A surface that mixes exposed backbone, charged side chains and a few nonpolar groups is chemically demanding. Polar atoms that give up water need new partners, charges need suitable neighbours, and everything has to fit in a single pose. Here that surface belongs to the RNase P modulator RnpM from Ezakiella, possibly represented by just one domain, and the binder is a nanobody. All structures are predicted, and each outcome is computed from them rather than measured.

Target sequence: MTKTKKEVLRTCIVCRKQFLKEDLIRVVRTADSLVVVDNTGKINGRGAYISKNEDVINDKNLRFRIQNALKVKFSDEEFEKLLSDIKEGAMLE

Starting nanobody: QVQLQESGGGLVQPGGSLRLSCAASGSTIKDYQTGWYRQPPGKQREWVATITRRGYTAYADSVKGRFAISRDNAKNTVYLQMNDLKPEDTAVYYCNAYRGGNNSWGQGTQVTVSS

A model of the two together, with the target as the first chain:
Amino acid sequence: MTKTKKEVLRTCIVCRKQFLKEDLIRVVRTADSLVVVDNTGKINGRGAYISKNEDVINDKNLRFRIQNALKVKFSDEEFEKLLSDIKEGAMLE
Amino acid sequence: QVQLQESGGGLVQPGGSLRLSCAASGSTIKDYQTGWYRQPPGKQREWVATITRRGYTAYADSVKGRFAISRDNAKNTVYLQMNDLKPEDTAVYYCNAYRGGNNSWGQGTQVTVSS
Repeated sequence: MTKTKKEVLRTCIVCRKQFLKEDLIRVVRTADSLVVVDNTGKINGRGAYISKNEDVINDKNLRFRIQNALKVKFSDEEFEKLLSDIKEGAMLE
Repeated sequence: QVQLQESGGGLVQPGGSLRLSCAASGSTIKDYQTGWYRQPPGKQREWVATITRRGYTAYADSVKGRFAISRDNAKNTVYLQMNDLKPEDTAVYYCNAYRGGNNSWGQGTQVTVSS
């Protein structure tokens, strides 16, 4: 049975291709400027979407693209923690 | 397969406090990003607070400064301390745990803030 409701699409900030929202990892800058993985789609803040593809998640420019999209700057420690959470959400080993 | 059970809800006067507990079983909660969500009467479920696997916390604007999320790994439990409660905080509160792309939810606990 073909679904009658339109699926929601979002653009990956790395590869610039569109995916179903459920096939993406949303990262969000909260009001405290902490960036977290938004696992429910309900966390308030400016968001950016990242494909679960390993090549995208391991892209050397990922940090820069997230920083630009969310208008934040990470320390190395902050980004490493976020990247760990992104990989966990994408089920990468 | 973590199972979550919320408790601590109830009826409280405006300005009062409650502490919600989310007891986890079947897995170790420290390995999860966890959070609290709420569903006010007639509204969609909305985000309240998150604690990351590394212990960083974030809050919705409407609760910042009044609510505090915390995690006790020894008790395998996540808490939401709610202070200075307001009628608009009335909702069913749900605990969420996220790992490996999967969300687990508790059954919810009712918080009612009323005179």

Numbering runs sequentially along each chain, without an antibody scheme. Target residues are called out as such, and all others belong to the nanobody.

In the starting design, which is the first running best, Q33, N96, Y98 and N103 surround target N39. Framework residues Y37, W47 and W105 lie against the target loop from T40 to N44. R53 and R99 form salt bridges with target D85 and E88, respectively, on a helix.

## Variant 1: T57 and G101

Would T57->E in CDR2 and G101->L in CDR3 leave binding unaffected? No, predicted binding drops.

T57 grazes target D32 and L34, whereas glutamate finds no lasting partner. Leucine merely brushes target M91, which glycine already does. The pose shifts, and Y37 loses its hold on target T40 and K42. Either swap could be responsible.

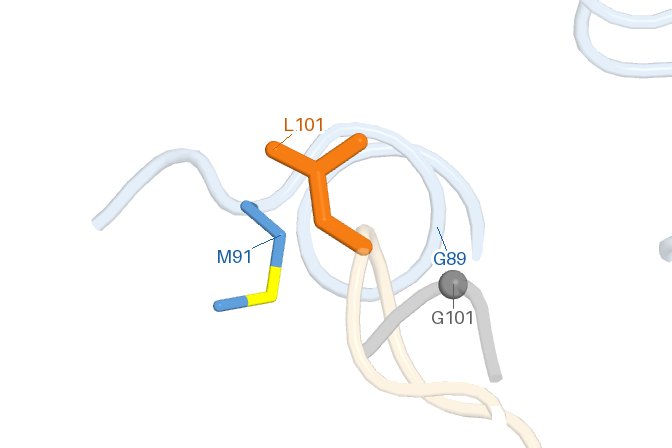
G101->L near target G89 and M91, with the old side chain gray, the new one orange and target residues blue. Throughout, dashed lines are the polar contacts of just the one model drawn; a bond that most other predictions lack is treated as absent in the text.

## Variant 2: T57 and N103

What is the verdict on T57->R with N103->V in CDR3? Unfavourable, with weaker predicted binding.

N103 hydrogen-bonds to both the backbone and side chain of target N39, which valine's hydrocarbon side chain cannot do. Neither new residue makes a steady contact. The pose moves and Y37 again lets go, hinting that the two variants share a problem at position 57.

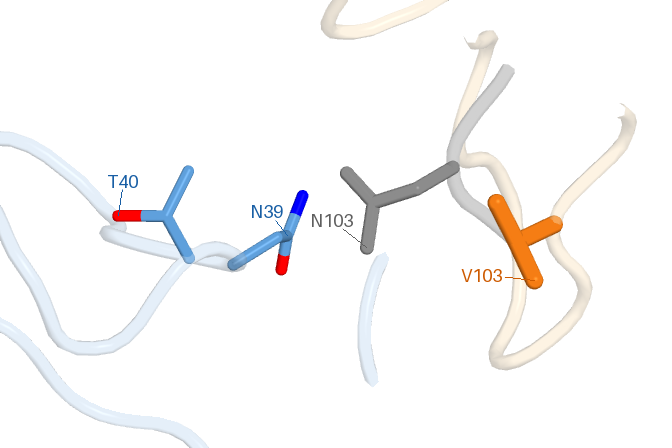
N103->V beside target N39 and T40.

## Variant 3: G101

How does G101->R alone change binding? It erodes predicted binding.

Glycine lightly touches target E88, G89 and M91. Arginine packs against target M91 but brings positive charge near target K52, while R53 loses contacts with the helix. Repulsion and added bulk may both outweigh the new packing.

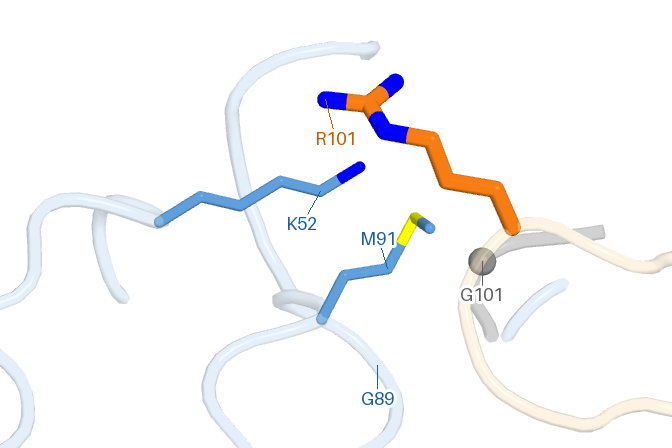
G101->R with target K52, G89 and M91.

## Variant 4: N102

Is binding indifferent to N102->R in CDR3? No, it is predicted to rise.

Neither asparagine nor arginine touches the target steadily in these models, so the contacts do not explain the gain. N102->R is carried forward in the new running best.

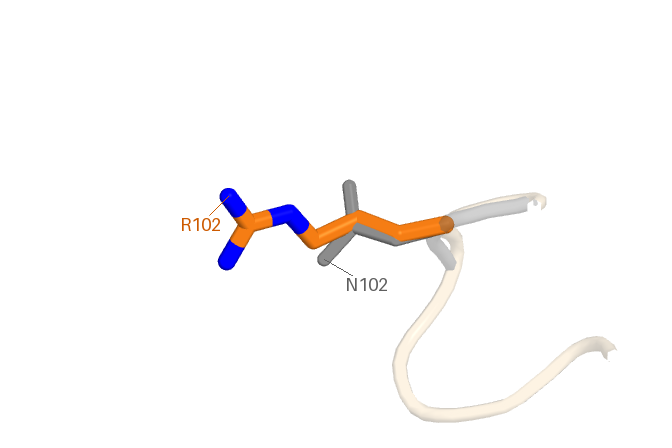
N102->R, with no target residue close enough to draw.

## Variant 5: Y98 and N103

How do the CDR3 swaps Y98->F and N103->S fare? Unfavourably, with much weaker predicted binding.

Phenylalanine keeps tyrosine's packing on target V37, N39 and G89. Serine still hydrogen-bonds to target N39 but misses its backbone, and Q33 loses its own bond to that residue. Serine may be too short, although the missing tyrosine hydroxyl could also matter.

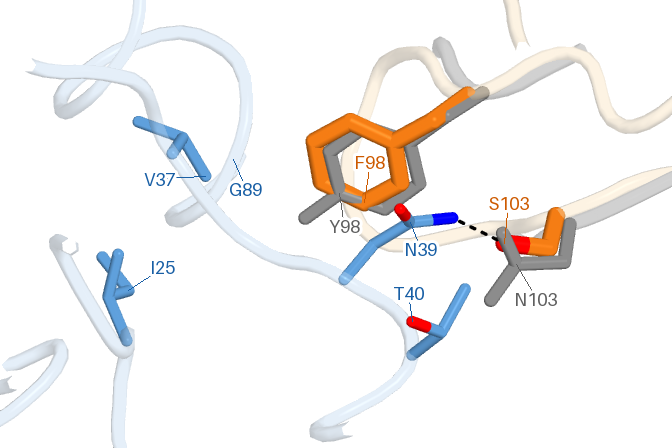
Y98->F and N103->S with target I25, V37, N39, T40 and G89.

## Variant 6: T57

What does T57->I do by itself? It sharply erodes predicted binding.

Isoleucine loses threonine's light touch on target D32 and L34. The pose shifts, breaking the hydrogen bonds from Y37 to target T40 and from Q33 to the backbone of target V37. Acidic, basic and nonpolar replacements have now all accompanied a shift, suggesting that threonine helps set the docking geometry despite its scant contact.

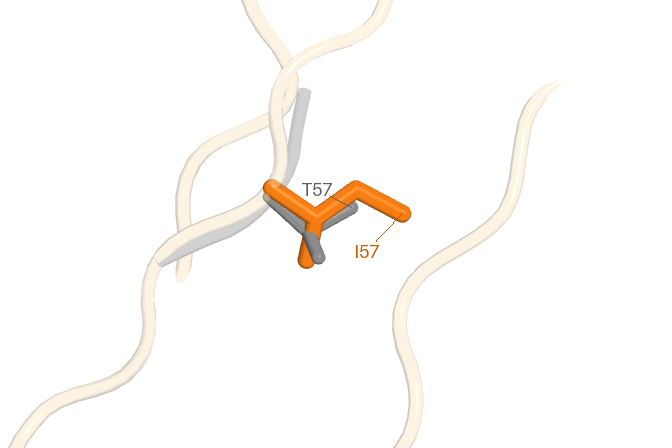
T57->I, with the old binder laid onto the new pose and no target residue near enough to draw.

## Variant 7: Y56 and Y98

Would Y56->D in CDR2 together with Y98->Q leave binding unchanged? No, predicted binding rises.

Aspartate keeps the packing on target L34 but gives up tyrosine's contacts with target K81. Glutamine trades some ring packing for hydrogen bonds to the backbone of target V37 and N39. An amide can both donate and accept hydrogen bonds, so it plausibly suits this exposed backbone.

Elsewhere, Q33, R45 and T52 gain packing on target V36, K42 and L34, respectively, while Q33 loses its bond to target N39 and R53 its bonds to target S84. Neither swap can take sole credit, and both enter the running best alongside R102.

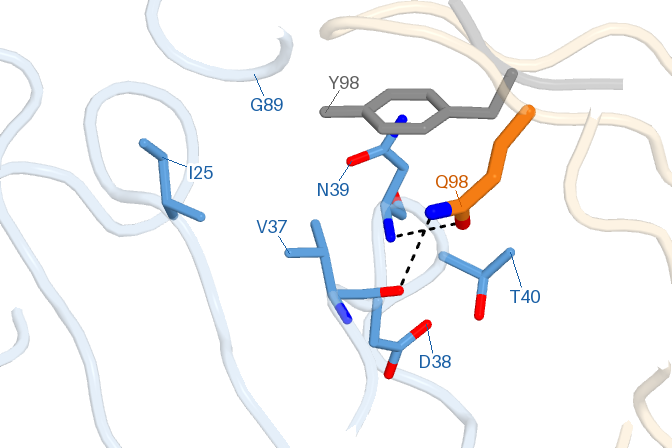
Y98->Q among target I25, V37, D38, N39, T40 and G89.

## Variant 8: G101

What is the verdict on G101->S? Neutral, with predicted binding about the same.

Serine keeps glycine's faint contacts with target N39, E88 and G89 and also brushes target M91. A small side chain apparently fits but adds little, so the running best keeps glycine.

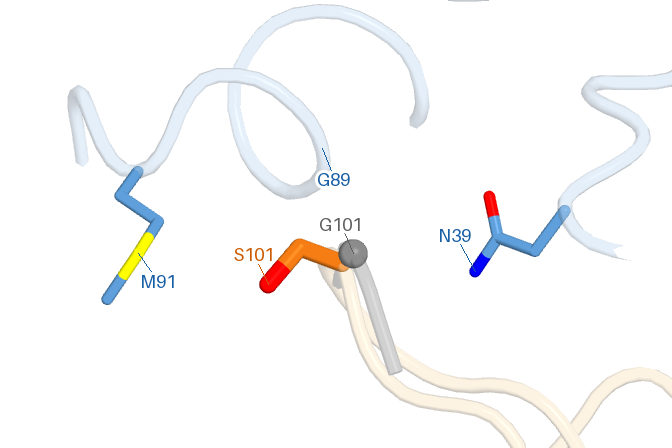
G101->S near target N39, G89 and M91.

## Variant 9: G100 and G101

How does pairing G100->T with G101->S in CDR3 affect binding? It leaves predicted binding essentially as is.

Threonine preserves the backbone hydrogen bond from position 100 to target N39 and packs on target M91, whose backbone now bonds to serine. Extra contacts need not bring a net gain, perhaps because they replace interactions with water. Neither swap is kept.

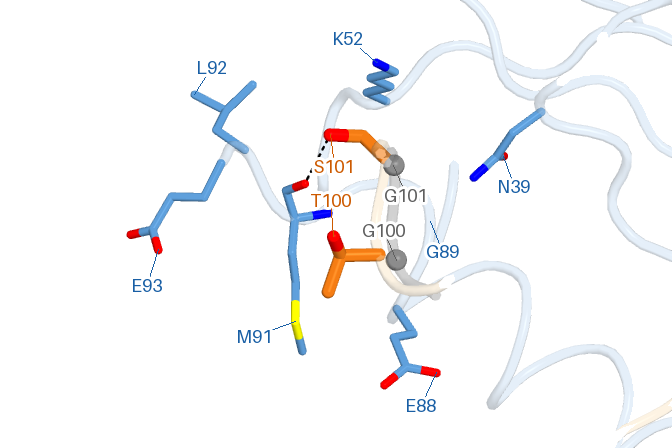
G100->T and G101->S with target N39, K52, E88, G89, M91, L92 and E93.

## Variant 10: N103

Is it true that N103->P makes no difference? No, predicted binding falls steeply.

Proline packs on target N39 and T40 but cannot donate the hydrogen bond that asparagine makes to the backbone of target N39. R102's backbone bond to that residue, present in the running best, also disappears, as does Y37's bond to target T40. Every replacement of N103 has lost its bond to the target backbone, which suggests that bond matters, though proline may also distort CDR3.

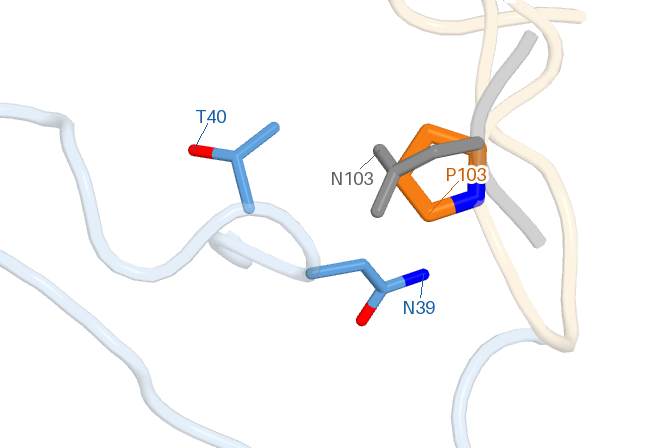
N103->P beside target N39 and T40.

## Variant 11: R53 and A58

Where do the CDR2 swaps R53->W and A58->F leave the design? Far behind, with much weaker predicted binding.

In the running best, R53 forms salt bridges with target D85 and E88, and A58 nestles against target T30, D32 and L34. The variant has no reliable pose, so its contacts cannot be read. Lost charge pairing and crowding at alanine's position are both plausible causes.

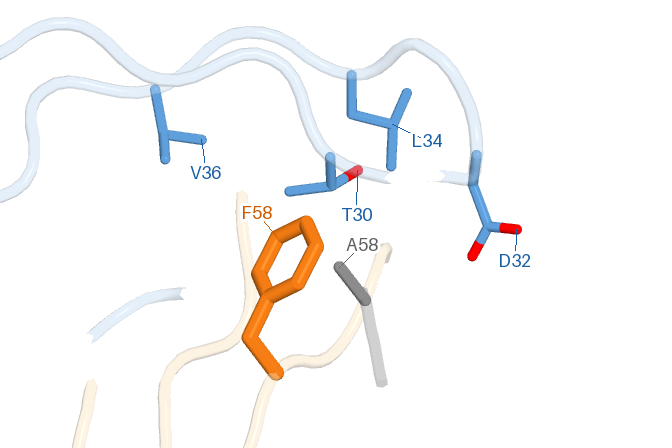
A58->F with target T30, D32, L34 and V36.

## Variant 12: R53 and G100

What do R53->I and G100->P do to binding? They greatly erode it in the prediction.

Isoleucine cannot pair with the helix's acids and makes no steady contact. Proline packs on target E88 and G89, but it lacks a backbone NH, and glycine's bond to target N39 is lost. Q98 also releases the backbone of target V37. Each swap removes a polar interaction, so the blame cannot be divided.

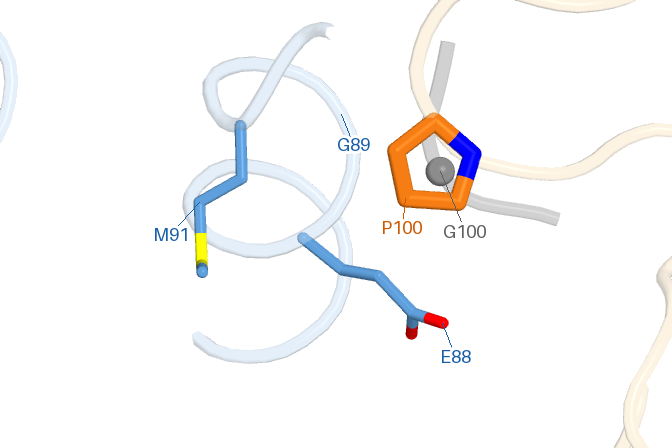
G100->P near target E88, G89 and M91.

## Variant 13: G101

Would G101->Y leave binding unaffected? No, predicted binding drops sharply.

Where glycine sits lightly against target N39, E88 and G89, tyrosine yields no dependable pose. With serine tolerated, and leucine and arginine both appearing in poorer variants, the simplest inference is that this position has little room.

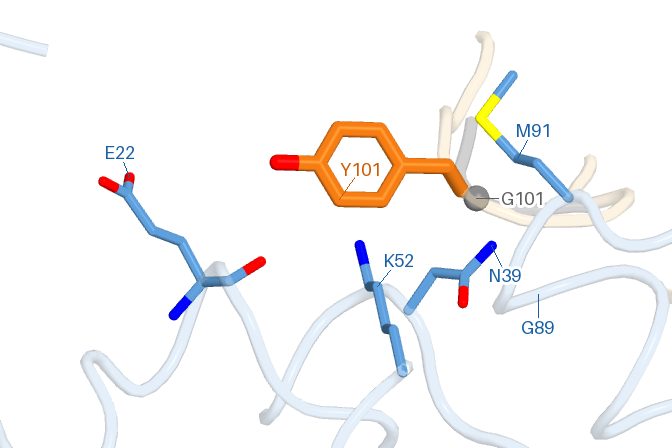
G101->Y laid onto the earlier design's pose, with target E22, N39, K52, G89 and M91.

## Variant 14: T50 and G100

What is the verdict on T50->R in CDR2 with G100->S? Strongly unfavourable for predicted binding.

T50 only skims target I43, and G100 bonds to target N39 through its backbone. The variant cannot be placed with confidence. Since position 100 has accepted threonine, a long, charged arginine beside nonpolar target I43 is the likelier cause, though it is not tested alone.

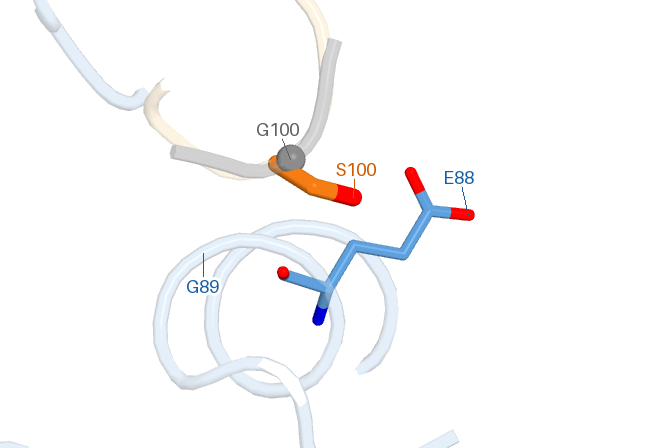
G100->S laid onto the earlier design's pose, with target E88 and G89.

## Variant 15: R54 and R99

How do R54->E in CDR2 and R99->I in CDR3 change binding? They erode predicted binding severely.

R54 packs against target K81, despite their like charges, and forms a salt bridge with target D85. R99 now only grazes target N39 and E88. Neither replacement holds a steady contact, and G100 loses its bond to target N39. Reversing a charge next to target D85 may be the larger cost, but the swaps are not separated.

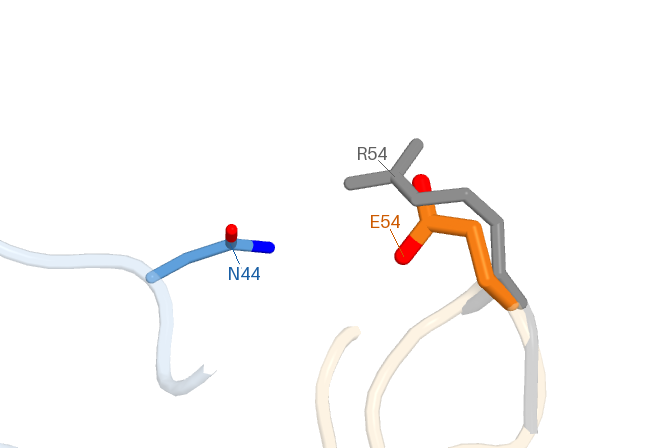
R54->E near target N44, with the old binder laid onto the new pose.

## Variant 16: R53

Is it true that R53->K leaves binding as it is? No, predicted binding rises.

Lysine keeps the salt bridges with target D85 and E88, so the contacts do not reveal why it does better. The result fits a need for positive charge here, which tryptophan and isoleucine lack. R53->K joins the running best.

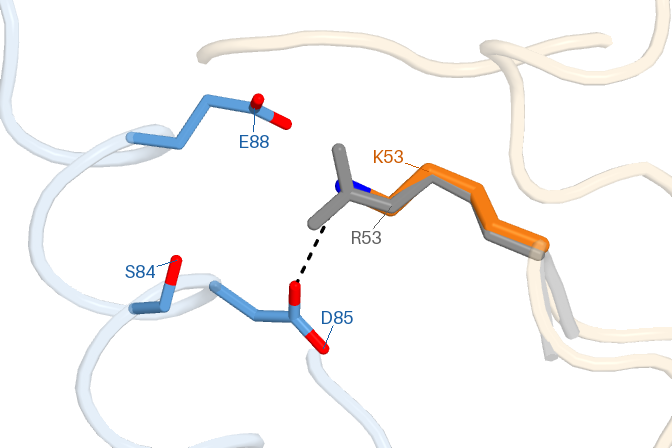
R53->K facing target S84, D85 and E88.

## Variant 17: Y59

How does Y59->A in CDR2 fare? It is neutral, with predicted binding little changed.

Position 59 hydrogen-bonds to target D32 through its own backbone, which alanine does equally well. The ring appears dispensable for this contact, but without a gain the running best keeps tyrosine.

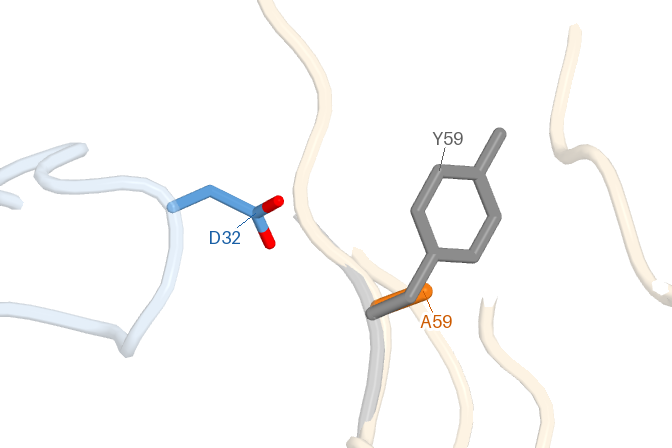
Y59->A beside target D32.

## Variant 18: R99

What does R99->L do to binding? It leaves predicted binding about where it is.

Leucine grazes target N39 and E88 just as arginine does, although R45 loses a backbone bond to target K42. The charge at position 99 seems to contribute little here, which strengthens the suspicion that R54->E drives the loss in variant 15. The swap is not kept.

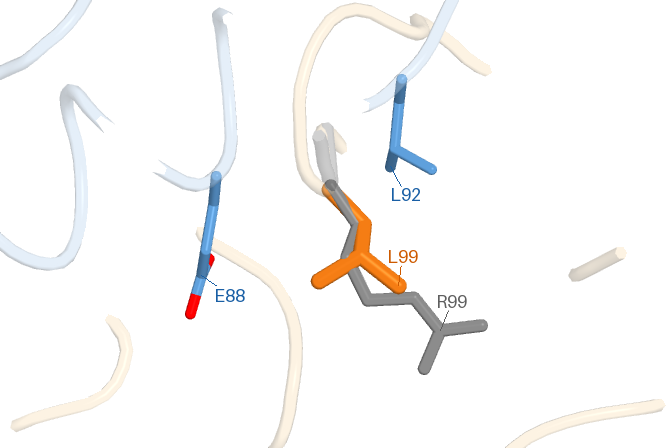
R99->L near target E88 and L92.

## The resulting design

The overall best is variant 16, carrying R53->K, Y56->D, Y98->Q and N102->R. Its predicted binding is far better than the start's, and its interface is modelled with confidence.

Final nanobody: QVQLQESGGGLVQPGGSLRLSCAASGSTIKDYQTGWYRQPPGKQREWVATITKRGDTAYADSVKGRFAISRDNAKNTVYLQMNDLKPEDTAVYYCNAQRGGRNSWGQGTQVTVSS

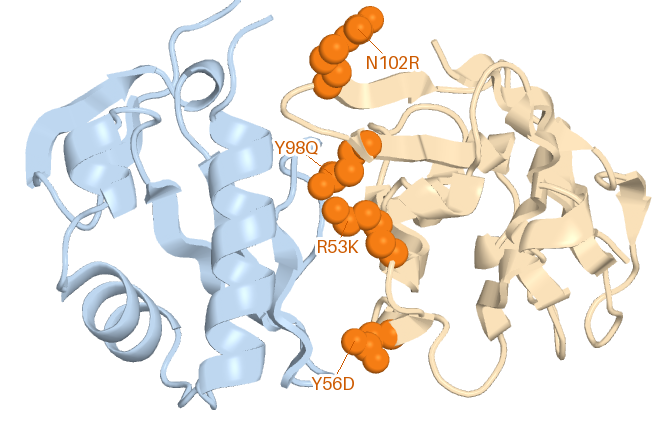
The whole final complex, with the target pale blue, the binder pale orange and side chains that differ from the start as orange spheres.

## What this target wants

The predictions favour polar partners for the backbone around target V37 and N39. The amides of Q33, Q98 and N103 supply them, and the backbones of G100 and R102 also bond to target N39. In the final model R102 additionally forms a salt bridge with target E93, a possible benefit not seen when the swap first appears.

At the helix, the predictions favour positive charge facing target D85 and E88, with lysine preferred at 53 and arginine retained at 54. Near target T30, D32 and L34, compact D56 and A58 provide packing, while K64 pairs with target D32. Framework Y37, R45, W47 and W105 cover the target loop from T40 to N44, although none is tested by a swap.

Positions 59 and 99 tolerate the replacements tried, and 101 accepts glycine or serine. The predictions argue against replacing T57 or N103 and against bulk at 101. With less certainty, because the swaps come in pairs, they also discourage removing positive charge at 53 or 54, proline at 100, and large side chains at 50 or 58.